An arginine near the very start of the target chain sits among several other arginines at the binding site of this 2'-5' RNA ligase family protein from Nesterenkonia. The binder is a 74-residue minibinder. All structures and binding effects described here are computed, and none has been measured.

Target sequence: MRMFASLVPPRPALDDLETALAELPSAEEEVPALRWVPAHQRHITLAFHGEVPDQEAERIRAELAALAAATPSPILRLAGAGVFSDRVLWAGVQTRGPWCASSPGPAGTTLDPLVELMIACRDVVSEDRLRSRPGAEVPGPDDSAASAAPAAPVPAEGSSGSDSPAEDPVPHLTLARSPRRGVGIEQIRRRAEELADYAGPEWRAGELLLMRSQLGAGPRGTAHHTVVAELPLAG

Starting binder: DIEREYDLELPGEGNYEISITIVEYSDGSIEVEADIFSLSGGHIQIKYNDAEEWEDNPDVRAAVARFRAFLAAQ

Each candidate is compared with the parent sequence, the best design up to that point. Swapped residues belong to the binder, and the partners they touch belong to the target.

What follows from swapping Asp7 to Asn and Ser40 to Ala? Asp7, in the first strand, forms a salt bridge with Arg35, while loop residue Ser40 grazes Asp168, Pro169 and Val170. The pair is predicted to improve binding greatly, and the candidate becomes the parent sequence. The binder shifts, Asn7 hydrogen-bonds to Arg35 and the Pro179 backbone, and Ala40 rests against Glu167. A closer fit may explain the gain, though neither swap can be credited alone.

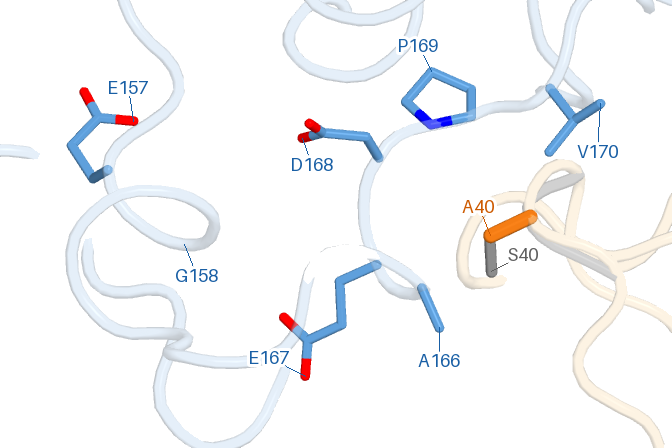
Ser40 to Ala near the target's Glu167 to Val170, with the old side chain gray, the new one orange and target residues blue. Dashes in these pictures mark polar contacts in a single prediction; the description keeps to bonds found in a majority of the models.

How does a candidate with Leu10 to Val, Asn57 to His and Val60 to Ile fare? Leu10 lies against Arg2 and Leu215, and the other two have no lasting partner. It is expected to be a much weaker binder. Val10 keeps both partners and His57 reaches Pro150, but the binder moves and its Pro11 loses side-chain contact with Arg2 and Met3. Which swap is responsible is unclear.

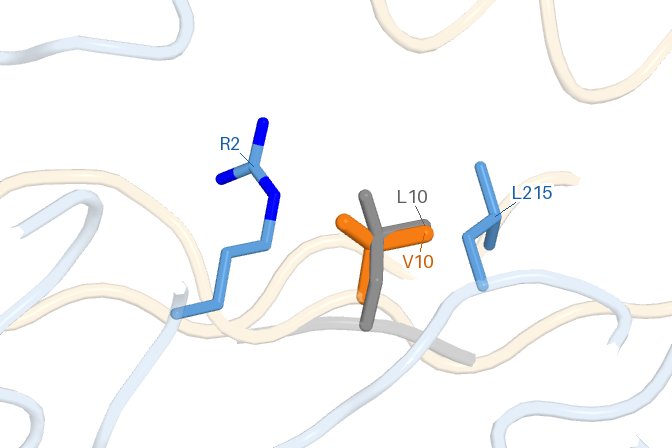
Leu10 to Val beside the target's Arg2 and Leu215.

What about Arg66 to Ala? This second-helix arginine leans on Leu215 and hydrogen-bonds to its backbone. The swap is expected to help and is carried forward. Ala66 still touches Leu215, so the hydrogen bond seems dispensable, and shedding a positive charge may suit this arginine-rich surface.

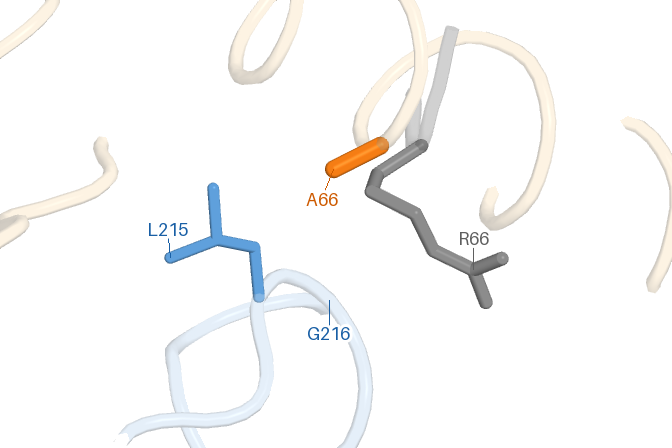
Arg66 to Ala by the target's Leu215 and Gly216.

What does Tyr6 to Leu do? In the first strand, Tyr6 lies on Gly221 and hydrogen-bonds to its backbone. The swap is predicted to impair binding. Leucine only brushes Arg220 and Gly221, and the binder's Leu8 loses Leu215 and Ala223. The tyrosine's ring and hydroxyl probably steady this end of the strand.

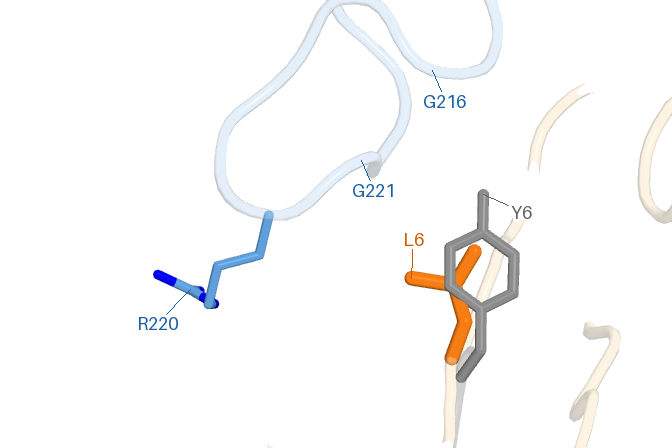
Tyr6 to Leu near the target's Arg220 and Gly221.

Suppose Glu33 goes to Met and Ile44 to Leu? Glu33 skims Arg181, and Ile44, in the fourth strand, contacts Val154. Predicted binding is essentially unchanged, so the parent sequence stays. Met33 has no regular partner, while Leu44 spans Pro153, Val154 and Pro155. Wider contact with this loop brings no evident net gain.

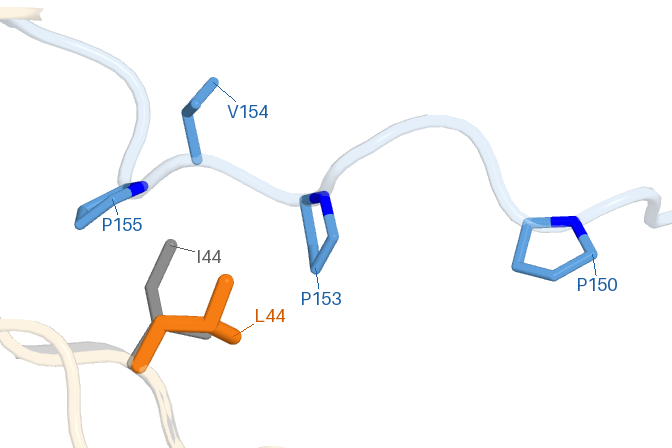
Ile44 to Leu with the target's Pro153, Val154 and Pro155.

What happens with Asp35 to Gln and Asp59 to Phe? Asp35, in the third strand, pairs with Arg87, and Asp59, in the second helix, with Arg2. The swaps are expected to hurt badly. The binder cannot be placed reliably, so its new contacts are unknown. Losing both negative charges is a plausible cause.

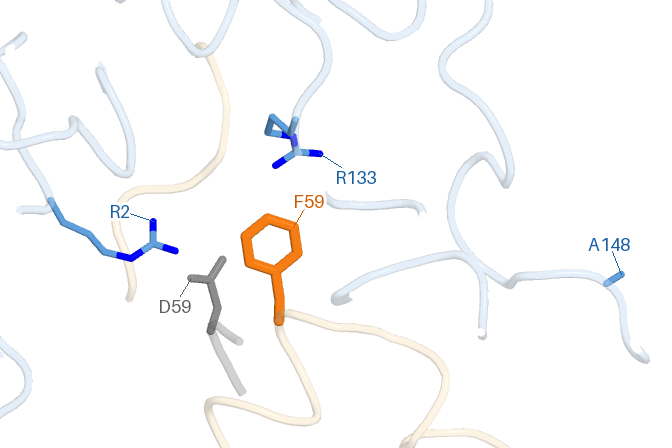
Asp59 to Phe with the target's Arg2, Arg133 and Ala148.

How does Phe70 to Trp compare? This second-helix ring rests on Arg220 and Gly221. The candidate is expected to bind about as well and is not kept. Tryptophan meets the same residues, suggesting that extra ring area has little to offer.

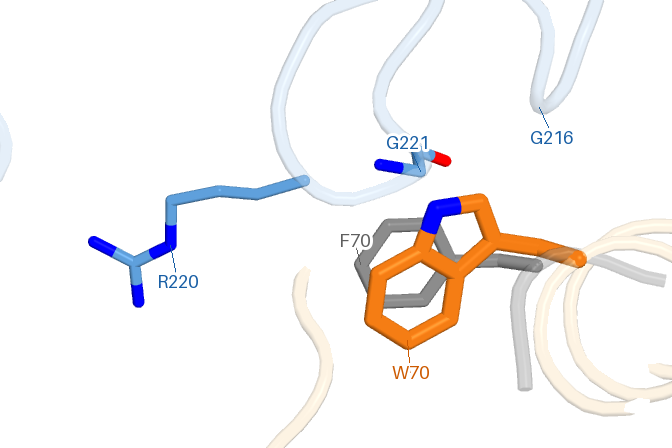
Phe70 to Trp beside the target's Arg220 and Gly221.

What comes of Tyr16 to Lys, Asn57 to Gly and Pro58 to Asp? Tyr16 touches Pro153, Asn57 touches Ser147, and Pro58 grazes Arg2 and Ala148. Together they are predicted to impair binding severely. Lys16 only skims Phe48, the other two lose their partners, and the shifted binder's Ile44 leaves Val154. A looser hold on the proline-rich loop may contribute.

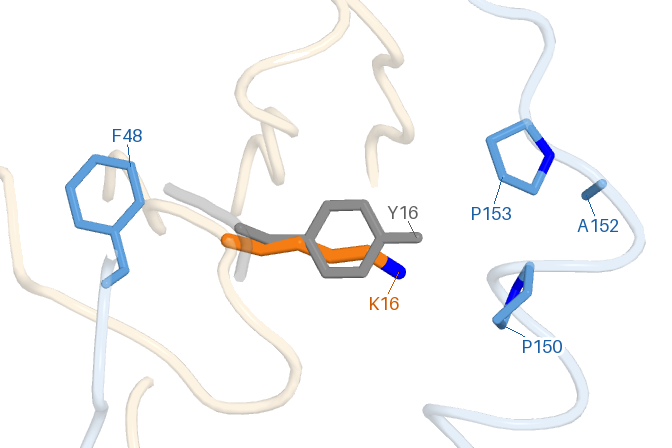
Tyr16 to Lys with the target's Phe48 and Pro153.

And Glu9 to Leu with Ile36 to Arg and Pro58 to Val? Glu9, in the first strand, forms salt bridges with Arg35 and Arg177. Ile36 has no settled contact, and Pro58 brushes Arg2 and Ala148. This is expected to be a weaker binder. Leu9 touches Arg177 but cannot pair with its charge, and the binder shifts, losing contacts at Phe84, Ser85 and Val154. The missing acid is a likely contributor.

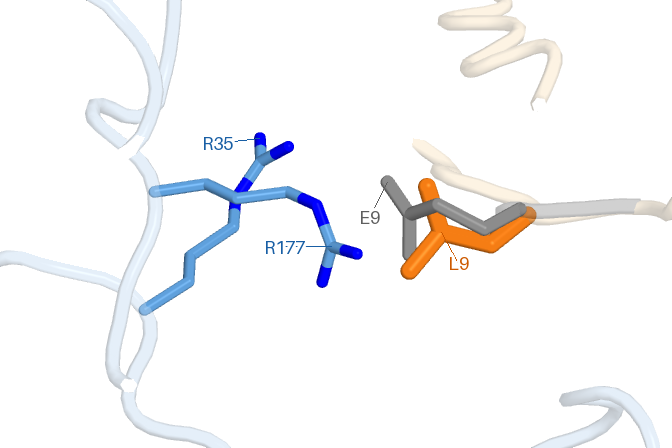
Glu9 to Leu by the target's Arg35 and Arg177.

What is the effect of Asn15 to Glu, Ile44 to Val and Phe70 to Tyr? Asn15, in the second strand, hydrogen-bonds to the Phe48 backbone and touches Arg122. Ile44 meets Val154, and Phe70 meets Arg220 and Gly221. The set is expected to hurt considerably. Tyr70 keeps its partners, but Glu15 loses the hydrogen bond and the shorter Val44 loses Val154, making those two the likelier causes.

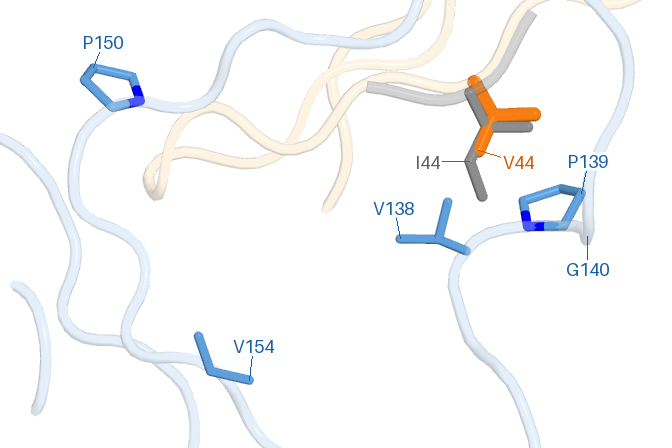
Ile44 to Val near the target's Pro150 and Val154.

Where do Glu5 to Val and Phe70 to Leu lead? Glu5 pairs with Arg180, and Phe70 covers Arg220 and Gly221. No clear change in binding is predicted, and neither swap is retained. Val5 gives up the salt bridge, while Leu70 keeps both partners. Apparently neither that charge pair nor an aromatic ring is essential.

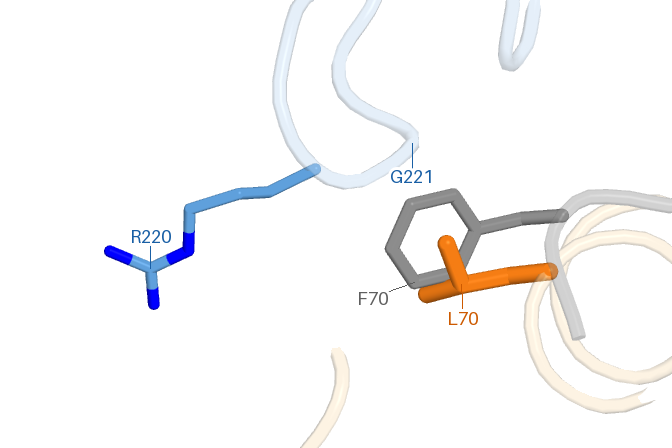
Phe70 to Leu against the target's Arg220 and Gly221.

How do Asn57 to Phe and Ala62 to Leu turn out? Asn57 contacts Ser147 from a loop, and Ala62, in the second helix, lightly touches Arg2 and Leu215. They are predicted to impair binding. Phe57 reaches Pro150 and Ala151, and Leu62 settles against Leu215. These added contacts do not explain the loss.

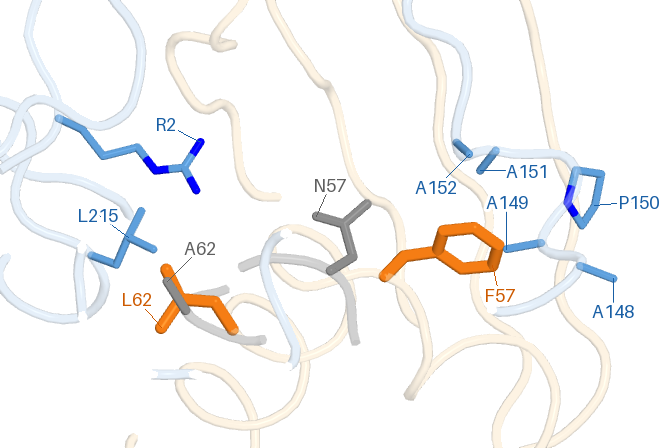
Asn57 to Phe and Ala62 to Leu with the target's Arg2, Pro150, Ala151 and Leu215.

What about Ser19 to Asp, at a second-strand position with no consistent partner? Predicted binding holds level, and the parent sequence stands. Asp19 forms a salt bridge with Arg177, perhaps a redundant one, since the binder's Glu9 and Glu17 already serve that arginine.

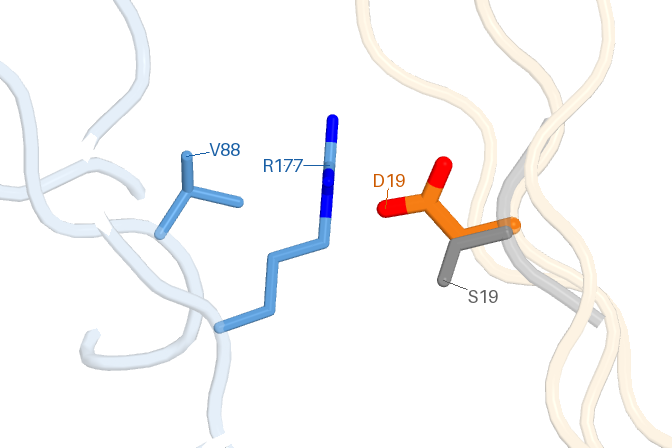
Ser19 to Asp near the target's Val88 and Arg177.

What if Glu33 becomes Ala and Asp59 becomes Val? Glu33 grazes Arg181, while Asp59 holds its salt bridge with Arg2. The candidate is expected to be a far weaker binder. Val59 hardly reaches Arg2, and the binder shifts. Because Glu33 was replaced earlier without evident cost, and both candidates lacking Asp59 fare poorly, the lost salt bridge is the likelier cause.

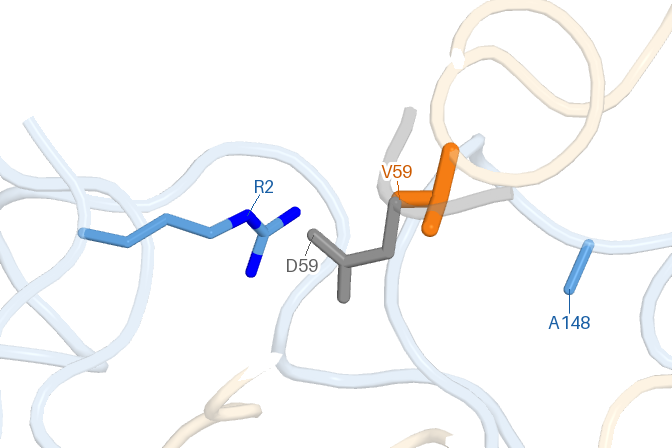
Asp59 to Val with the target's Arg2 and Ala148.

How is Leu10 to Lys received, where the leucine sits against Arg2 and Leu215? It is expected to hurt greatly. Lysine puts a positive charge close to Arg2, the binder moves, and its Tyr6 loses hold of Gly221. Repulsion and lost hydrophobic contact probably both matter.

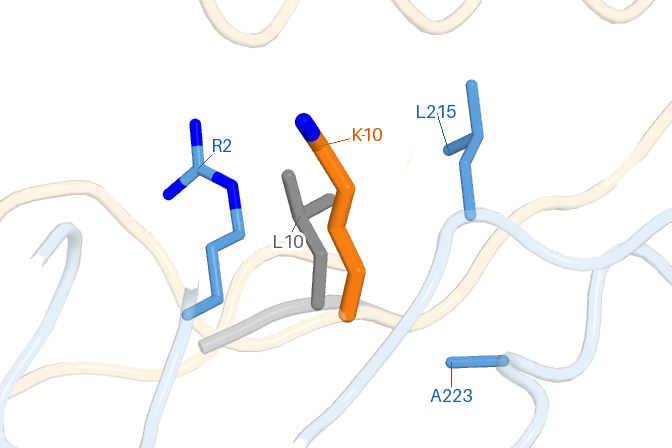
Leu10 to Lys among the target's Arg2, Leu215 and Ala223.

What results from Glu13 to Trp and Gly41 to Thr? Loop residue Glu13 touches Arg129, and Gly41 skims Phe84 and Ser85. The pair is predicted to impair binding sharply. Trp13 only brushes Phe48 and Arg133, and Thr41 meets Ala166. The binder gains backbone hydrogen bonds in a shifted position, but its Asn15 loses the bond to Phe48. The added bulk may disturb the fit.

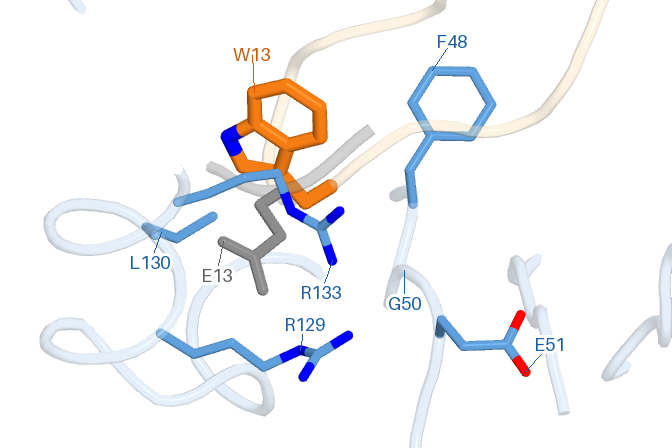
Glu13 to Trp near the target's Phe48, Arg129 and Arg133.

What about Leu10 to Val, Gly12 to Ala and Ala62 to Asp? Leu10 contacts Arg2 and Leu215, Ala62 grazes the same pair, and Gly12 skims Phe48, His49 and Gly50. This candidate is expected to be a stronger binder and becomes the parent sequence. Val10 keeps its partners, Ala12 makes only light contact, and Asp62 forms a salt bridge with Arg2, despite lying near Glu51. That bridge may drive the gain, though it is not tested alone. Valine's presence here suggests that it does not by itself explain the earlier loss.

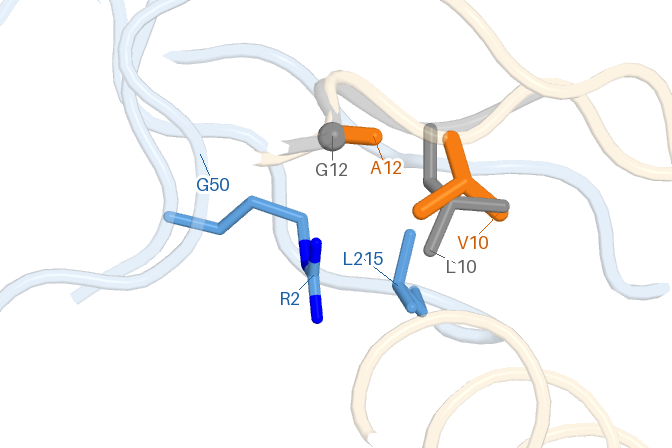
Leu10 to Val and Gly12 to Ala with the target's Arg2, Gly50 and Leu215.

What does Glu9 to Asp change, given that the glutamate bridges Arg35 and Arg177? It is expected to make little difference and is not adopted. Aspartate keeps both salt bridges, so charge seems to matter more than length.

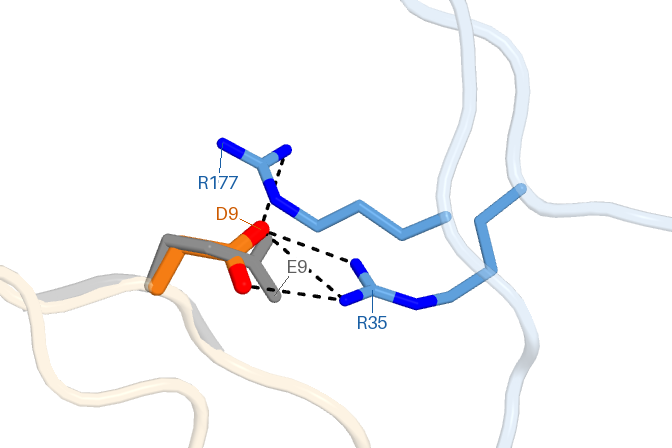
Glu9 to Asp by the target's Arg35 and Arg177.

The best design overall carries Asp7 to Asn, Leu10 to Val, Gly12 to Ala, Ser40 to Ala, Ala62 to Asp and Arg66 to Ala. It is predicted to bind far better than the starting binder, with a confidently modelled interface.

Final binder: DIEREYNLEVPAEGNYEISITIVEYSDGSIEVEADIFSLAGGHIQIKYNDAEEWEDNPDVRDAVAAFRAFLAAQ

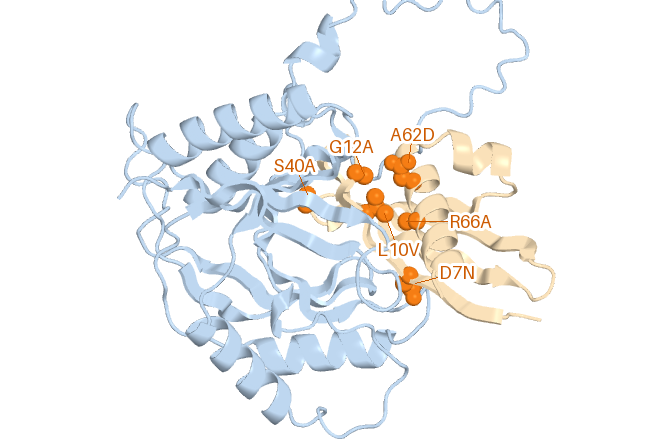
The final complex, with the target pale blue, the binder pale orange and side chains that differ from the start as orange spheres.

The predictions favor a binder that meets the target's arginines with acids: Asp59 and probably Asp62 for Arg2, Glu or Asp at position 9 for Arg35 and Arg177, and probably Asp35 for Arg87. They also favor Tyr6 against Gly221, Leu or Val at position 10, and a small residue at 66 beside Leu215. Asn7, Asn15, Ala40 and Ile or Leu at 44 appear suitable, though the evidence comes from combined swaps. The binder's Pro11, Glu17, Phe37 and Leu39 stay in the interface but are never varied, while position 70 tolerates several large hydrophobic side chains. The predictions argue against positive charge beside Arg2, against losing the acid at 59, and against adding bulk or salt bridges merely to make more contacts.